# Designing a minibinder for a pyocin knob domain

The binder covers a surface made mostly of loops, along with a little strand, where hydrophobic side chains lie among polar and acidic ones. This surface belongs to a pyocin knob domain-containing protein from Phocaeicola plebeius, and the 92-residue minibinder meets it with two helices and their connecting loop.

Target sequence: MGGLLGINPSWLRWKGVLEIEVDVNTIIEPGIYQILSSHTGNNKPPIFGLLEVYGDEKGANITVQRVTSFTTNTSVQRVKSSANNWTQWE

Starting binder: SSAANHAMNMFLIDLRIGIHLSPERLLLIVKNSYKNAKTDLKNMASGSQKREFKRLVNQKIKELEKKAKKDPKFKETIKVLRGIIKEVMSAN

Predicted structure:
Amino acid sequence: MGGLLGINPSWLRWKGVLEIEVDVNTIIEPGIYQILSSHTGNNKPPIFGLLEVYGDEKGANITVQRVTSFTTNTSVQRVKSSANNWTQWE
Amino acid sequence: SSAANHAMNMFLIDLRIGIHLSPERLLLIVKNSYKNAKTDLKNMASGSQKREFKRLVNQKIKELEKKAKKDPKFKETIKVLRGIIKEVMSAN
């Protein structure tokens, strides 16, 4: 059904709770994750909650990460604009 | 008290989500969540806040006791949670 509407189904997939030790820079597969306040891995956002990942893994090398807090009605985002470069969380 | 409420909410959210994961993942979540929340939880000024924290965490301990009957790896998390309650309840 989602493909018939031109929506990429991978963007709507629930990916689950991030392992707390993973480097957030490695989370490039599109989908919806949770990142908990207990996260210990590198490059974690300054807030925690729902992590949305958008992008095309096939060599476009553009990834957007947005985190929306469960508790403070705030969000931050960043973009991977090259293979090894992420903008700051803001 | 605002910082204590925030710390309690963060810890309980992590626990409420983490309880559905494997015992290994839950244990890491609980330990690291408390590491982050510890100072503020221990500085709760109100006895009623402390009792509410204890009540909510004990609720999750009861759930984990049922899980531990089938998977005893949950027993370590129960032990850690009970220790956290003791630390928080004994703090001034």

Every structure here is a model, and every binding outcome is a prediction drawn from the modelled interface, with nothing measured. Each variant is built on and compared with the incumbent, the leading design at that point.

## The second helix and the connecting loop

Binder Asn32 rests against target Ile20, Ser38 and Thr40, while binder Asn36 hydrogen-bonds to the backbone of target Ser37. Does N32G with N36D favour binding or disfavour it?

The prediction strongly disfavours it, and the binder cannot be placed reliably. Glycine removes a packing side chain and aspartate cannot donate a hydrogen bond as an amide does, so either could be responsible.

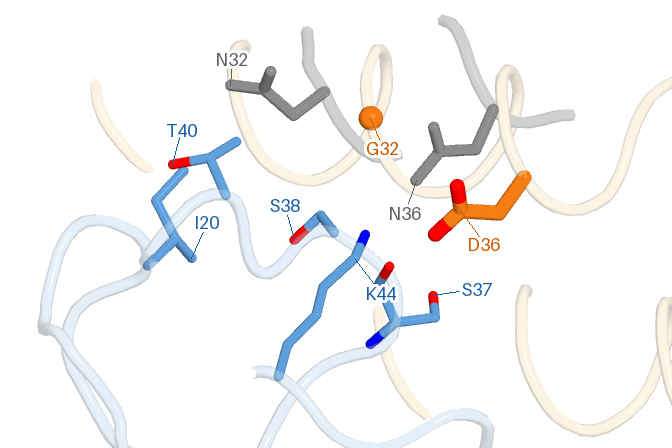
N32G and N36D near target Ile20, Ser37, Ser38, Thr40 and Lys44, with old side chains gray, new ones orange and target residues blue. In every panel, a dashed line is a polar contact in that particular model; a bond that most other predictions lack is treated as absent in the text.

Binder Leu21, in the loop, touches target Val17, and binder Asn36 bonds to target Ser37. Does L21K with N36H raise, lower or preserve binding?

It sharply lowers predicted binding, leaving no dependable bound arrangement. Lysine may suit the nonpolar valine poorly, and histidine may not reproduce the amide's geometry.

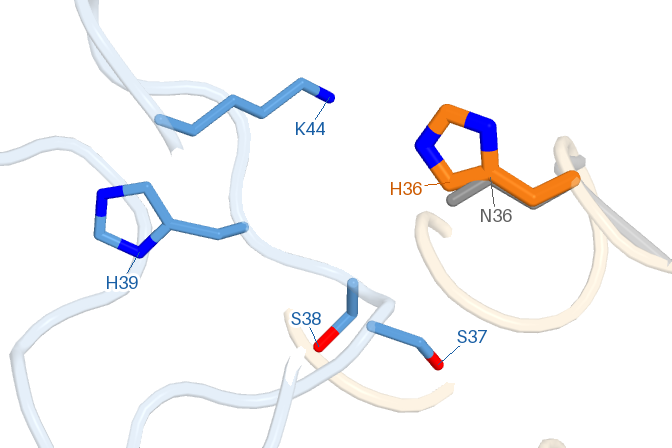
N36H, overlaid on the incumbent's pose, near target Ser37, Ser38, His39 and Lys44.

## Contacts across both helices

Binder Met10 leans on target Thr71, while binder Arg25 bonds to the backbone of target Val17 and lies along Glu19. How do M10E and R25E affect the bound state?

They are predicted to destabilise it severely, and its geometry becomes uncertain. Glutamate at binder position 25 would lose the backbone bond and could repel target Glu19.

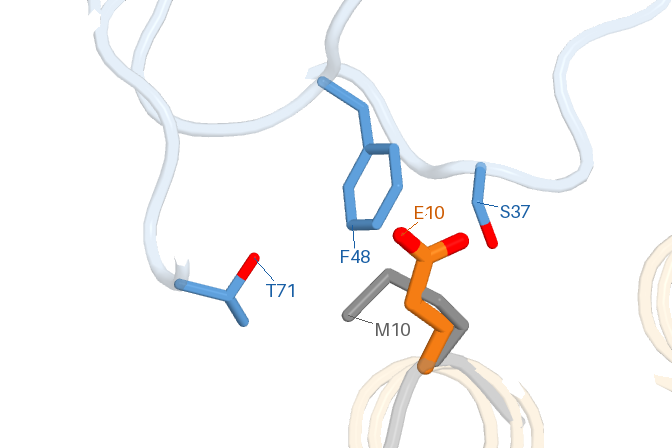
M10E, overlaid on the incumbent's pose, near target Ser37, Phe48 and Thr71.

Binder Asp14 hydrogen-bonds to the backbones and side chains of target Ser37 and Ser38, and binder Ile17 nestles against target Gln34, Leu36 and Phe70. Is D14I with I17L at least as good as the incumbent?

No, it falls far short in the prediction, with no trustworthy placement. An isoleucine side chain cannot hydrogen-bond to the serines, which probably matters more than the subtler switch to leucine.

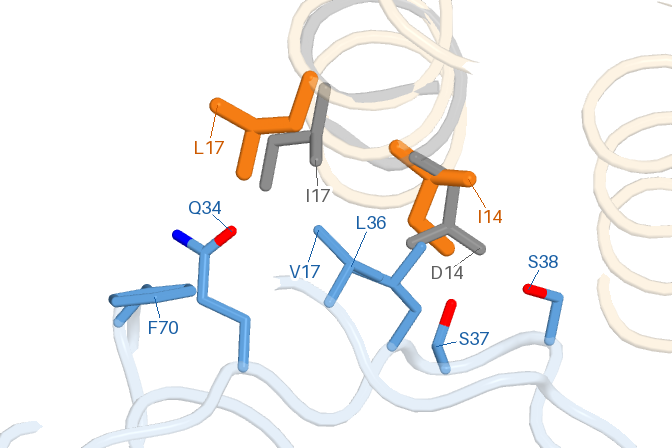
D14I and I17L, overlaid on the incumbent's pose, near target Val17, Gln34, Leu36, Ser37, Ser38 and Phe70.

Binder Met10 contacts target Thr71, and binder Ile29 covers target Leu36. Does M10L with I29G bring stronger binding?

No, predicted binding weakens greatly, and the model settles on no clear complex. Glycine would uncover the target leucine and may loosen the second helix, though M10L could contribute.

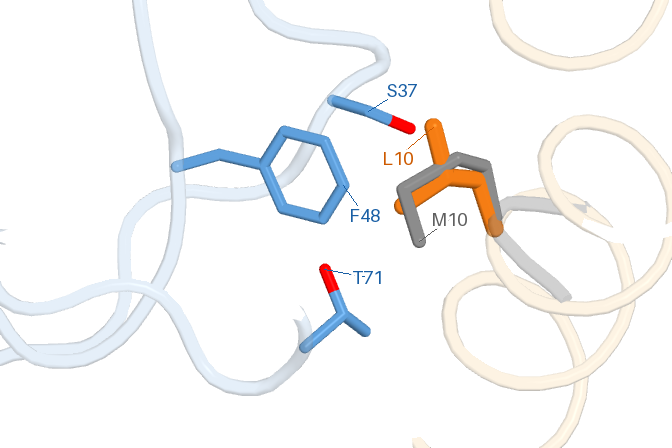
M10L, overlaid on the incumbent's pose, near target Ser37, Phe48 and Thr71.

Binder Arg25 engages target Val17 and Glu19, while binder Leu28 lies against target Ile20 and Glu21. Does R25M with L28M favour binding?

It is heavily disfavoured in the model, which finds no convincing fit. Methionine keeps much of arginine's length but lacks the charge and hydrogen-bond donors that this acidic loop seems to need.

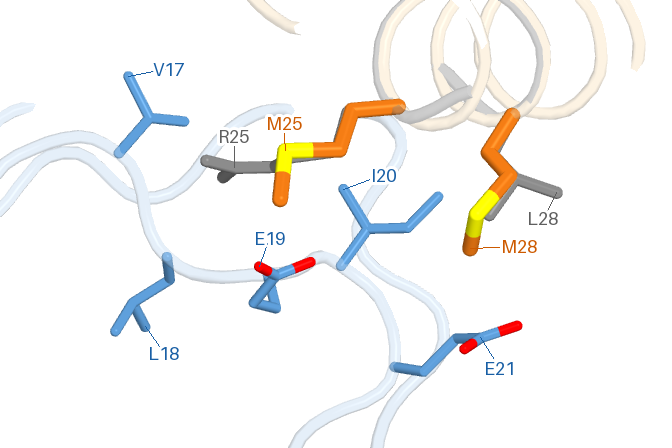
R25M and L28M, overlaid on the incumbent's pose, near target Val17, Leu18, Glu19, Ile20 and Glu21.

Binder Asp14 holds target Ser37 and Ser38, and binder Arg25 reaches target Val17 and Glu19. Does D14E with R25A raise, lower or preserve binding?

It lowers computed binding steeply, and the binder's position is unresolved. Glutamate keeps the charge but may overshoot the serines, while alanine cannot replace arginine's hydrogen bond.

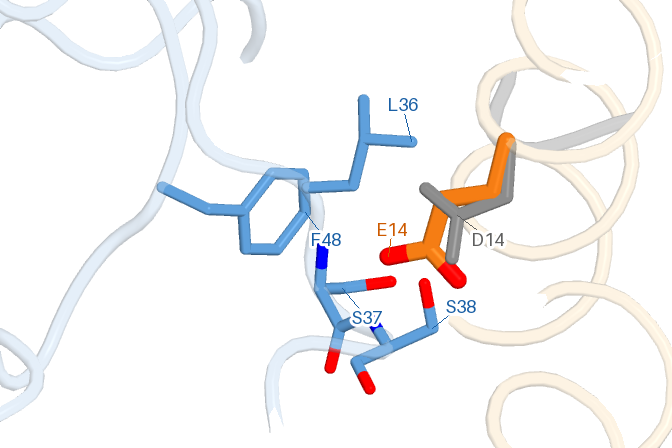
D14E, overlaid on the incumbent's pose, near target Leu36, Ser37, Ser38 and Phe48.

Binder Asn9 has no lasting contact with the target, whereas binder Asn32 meets target Ile20, Ser38 and Thr40. What do N9Q and N32Q do to the bound state?

They are predicted to stabilise it, and this variant becomes the incumbent. Binder Gln9 reaches target Thr71, and binder Gln32 keeps the same partners. The longer amides may fill the gap better, though their contributions cannot be separated.

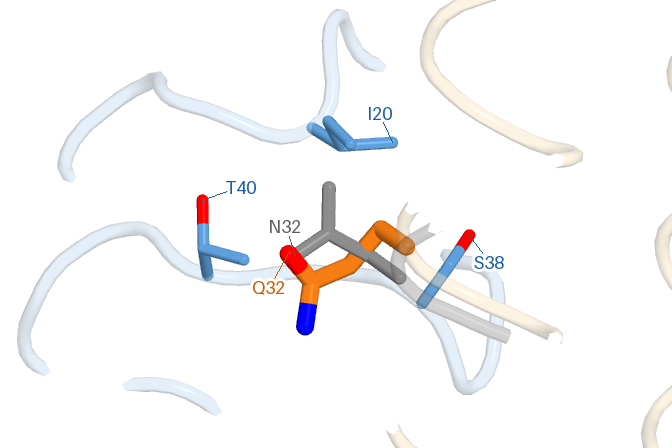
N32Q near target Ile20, Ser38 and Thr40.

Binder Asp14 still bonds to target Ser37 and Ser38, while binder Leu28 now only grazes target Ile20. Does D14N with L28G at least match the incumbent?

No, it is predicted to fall well below, with no reliable docking. Asparagine has aspartate's size but no charge, which may weaken the serine bonds, and glycine may unsettle the helix.

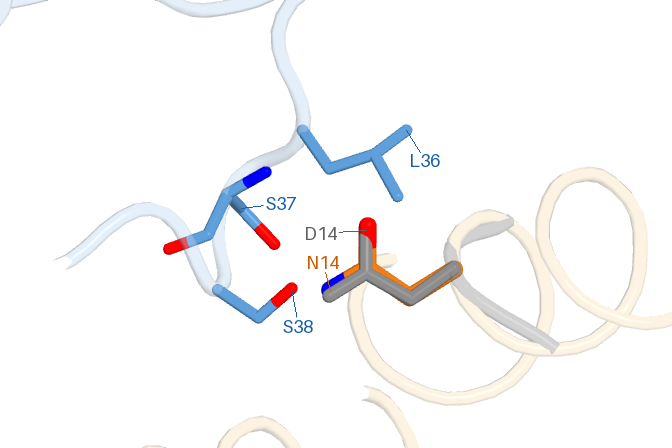
D14N, overlaid on the incumbent's pose, near target Leu36, Ser37 and Ser38.

## The rim of the interface

Binder Gln9 sits against target Thr71, and binder Leu28 brushes target Ile20. Does Q9E with L28F strengthen binding?

No, modelled binding is much weaker. Yet binder Glu9 keeps its contact, binder Phe28 lies against target Ile20 and Glu21, and binder Arg25 gains a salt bridge to target Glu19. These contacts do not explain the loss.

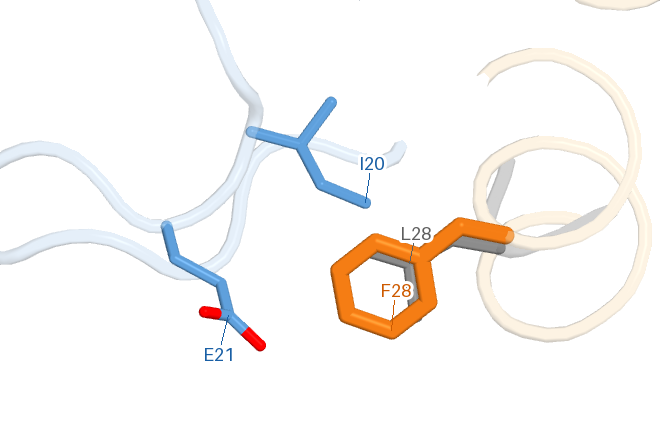
L28F near target Ile20 and Glu21.

Binder His20 makes no consistent target contact, and binder Leu28 only skims target Ile20. Does H20G with L28K favour binding or disfavour it?

The prediction favours it, and both changes pass into the new incumbent. Binder Lys28 forms a salt bridge with target Glu21, while binder Gly20 stays clear of the target. Binder Met10 also gains target Phe48, and binder Arg25 pairs with target Glu19. Matching the acidic loop's charge plausibly helps, although the glycine may act indirectly.

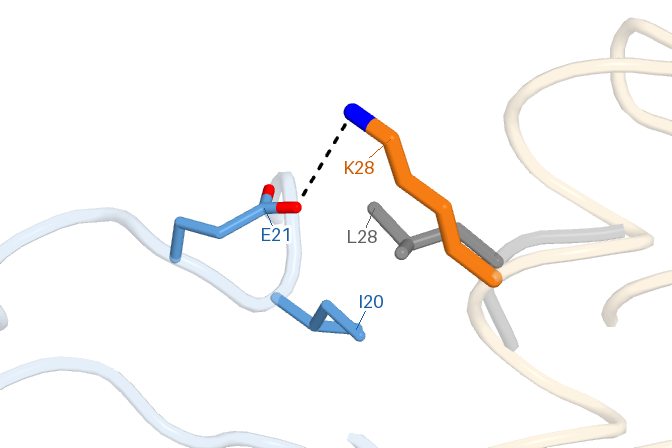
L28K near target Ile20 and Glu21.

Binder His6 has no regular partner on the target, and binder Leu21 touches target Val17. Does H6Y with L21F raise, lower or preserve binding?

It lowers predicted binding substantially. Binder Tyr6 just reaches target Phe48 and Thr71, and binder Phe21 keeps Val17. However, binder Ile17 loses target Gln34, and binder Arg25 loses a backbone bond the incumbent makes to target Leu18. The larger rings may nudge the binder out of position.

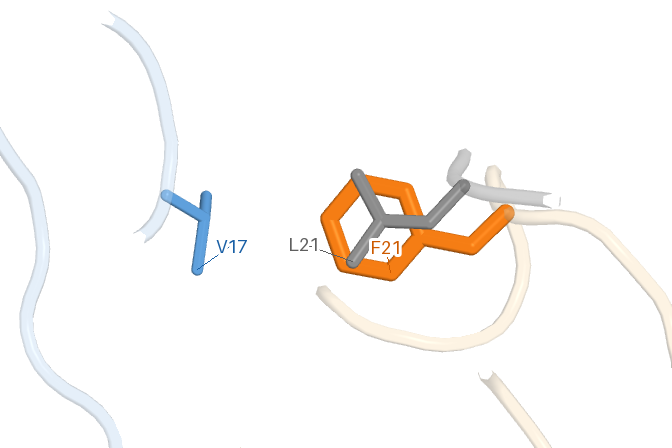
L21F near target Val17.

## Around target Leu36 and the neighbouring serines

Binder Ile17 now fits among target Val17, Gln34, Leu36 and Phe70, and binder Asn36 bonds to the backbone of target Ser37. How do I17Y and N36Y affect the bound state?

The model finds it destabilised. Binder Tyr17 loses target Val17 but keeps the rest. Binder Tyr36 trades its original bond for packing against target Ser37 and Ser38 and hydrogen bonds to Lys44 and the His39 backbone. These additions apparently do not make up for the original fit.

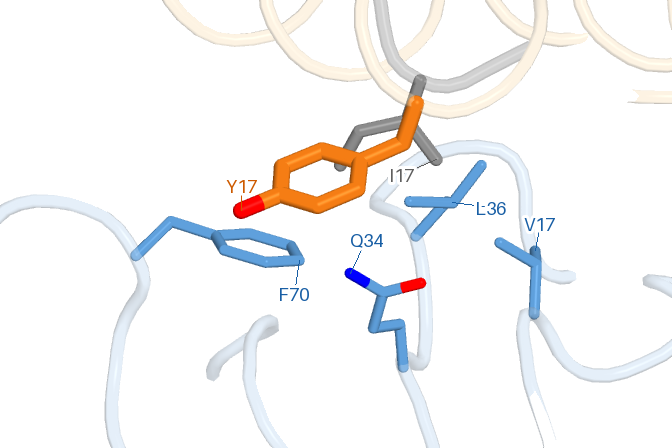
I17Y near target Val17, Gln34, Leu36 and Phe70.

Binder Ile29 rests against target Leu36, and binder Ser33 lightly touches target Ser37 and Ser38. Is I29W with S33H at least the incumbent's equal?

No, it trails far behind in the prediction, without a credible bound structure. Two bulky rings probably crowd this part of the interface.

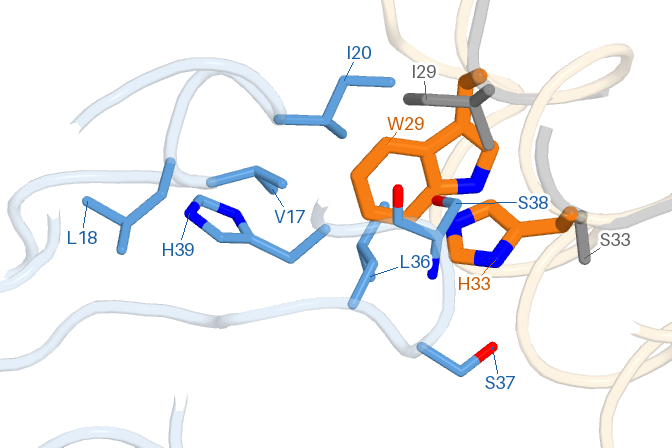
I29W and S33H, overlaid on the incumbent's pose, near target Val17, Leu18, Ile20, Leu36, Ser37, Ser38 and His39.

## From target Phe48 to the acidic loop

Binder Met10 now contacts target Ser37 and Phe48. Binder Arg25 bonds to the backbones of target Val17 and Leu18 and forms a salt bridge with Glu19. Does M10R with R25E bring stronger binding?

No, expected binding drops sharply. Binder Arg10 keeps both partners. Binder Glu25 exchanges the old bonds for one to the target Ile20 backbone and puts its negative charge beside target Glu19, making repulsion a likely contributor.

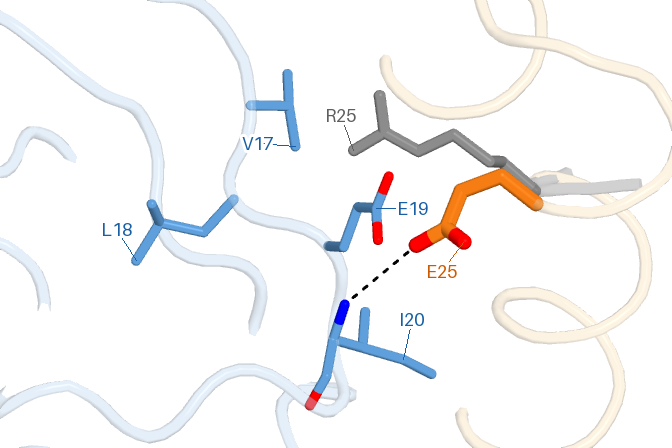
R25E near target Val17, Leu18, Glu19 and Ile20.

Binder Asp14 ties down target Ser37 and Ser38, and binder Arg25 grips target Val17, Leu18 and Glu19. Does D14N with R25Q favour binding?

The prediction disfavours it by a wide margin and yields no secure placement. Both replacements can hydrogen-bond but are neutral, suggesting that polarity alone is insufficient at one or both sites.

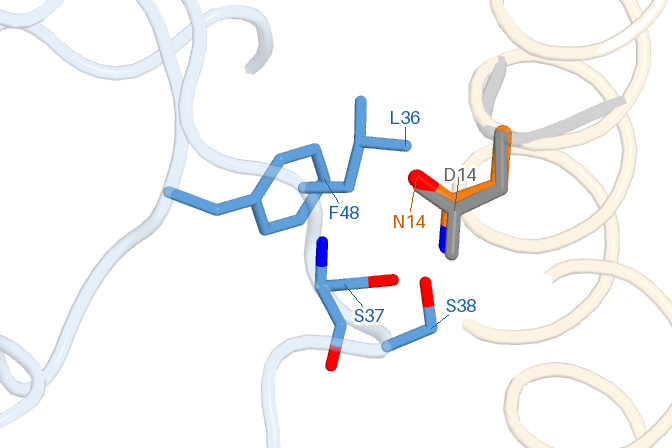
D14N, overlaid on the incumbent's pose, near target Leu36, Ser37, Ser38 and Phe48.

Binder Met10 lies against target Ser37 and Phe48, while binder Ala45, in a loop, makes no persistent target contact. Does M10A with A45K raise, lower or preserve binding?

It raises predicted binding, and the incumbent takes on both changes. Binder Ala10 keeps only target Phe48, and binder Lys45 gains no partner. The contacts do not account for the improvement, though a small, helix-favouring alanine may seat more easily.

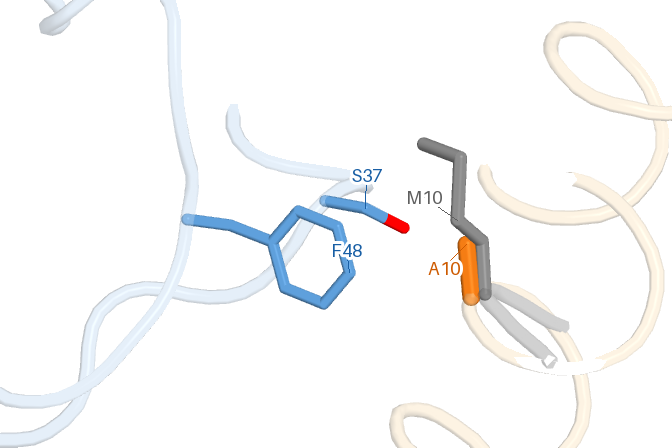
M10A near target Ser37 and Phe48.

Binder Leu21 meets target Val17, and binder Ile29 covers target Leu36. What do L21V and I29T do to the bound state?

They are predicted to destabilise it greatly. Binder Val21 loses its contact, binder Thr29 only grazes target Ile20, Leu36 and Ser38, and binder Arg25 loses its salt bridge to target Glu19. The shorter side chains probably leave the hydrophobic surface poorly covered.

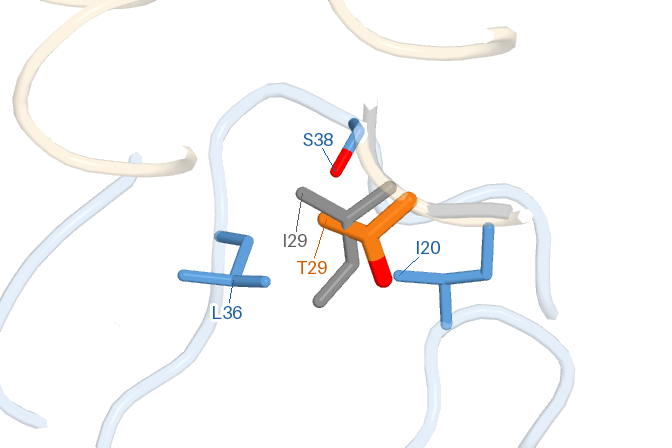
I29T near target Ile20, Leu36 and Ser38.

## What the target wants from a binder

The best design carries N9Q, M10A, H20G, L28K, N32Q and A45K. It has a confidently modelled interface and is predicted to bind far better than the starting design.

Final binder: SSAANHAMQAFLIDLRIGIGLSPERLLKIVKQSYKNAKTDLKNMKSGSQKREFKRLVNQKIKELEKKAKKDPKFKETIKVLRGIIKEVMSAN

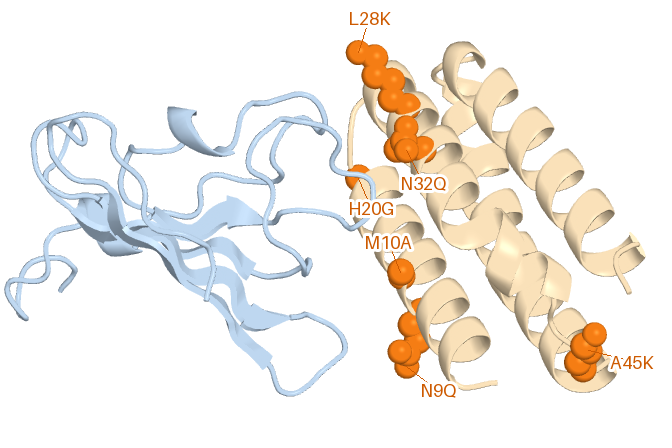
The final complex, with the target pale blue, the binder pale orange and side chains that differ from the start as orange spheres.

Because all changes come in pairs, each preference is an inference. The predictions favour binder Asp14 for hydrogen bonding to target Ser37 and Ser38, with binder Asn36 also bonding to Ser37. They favour positive side chains facing the acidic loop: binder Arg25 for target Glu19 and the nearby backbone, and binder Lys28 for target Glu21.

For packing, they favour medium-sized aliphatic residues at binder Ile13, Ile17, Leu21 and Ile29, which together cover target Val17, Gln34, Leu36, Phe48 and Phe70, although position 13 is untested. A small alanine at binder position 10 is enough beside target Phe48, and glutamine at position 32 suits target Ile20, Ser38 and Thr40.

The predictions argue against replacing binder Asp14 or Arg25, even with similar residues, and against facing the target's glutamates with a negative charge. They also discourage shrinking binder positions 21 and 29 or adding aromatic bulk at positions 17, 21, 28, 29 and 36, even where it brings more contacts.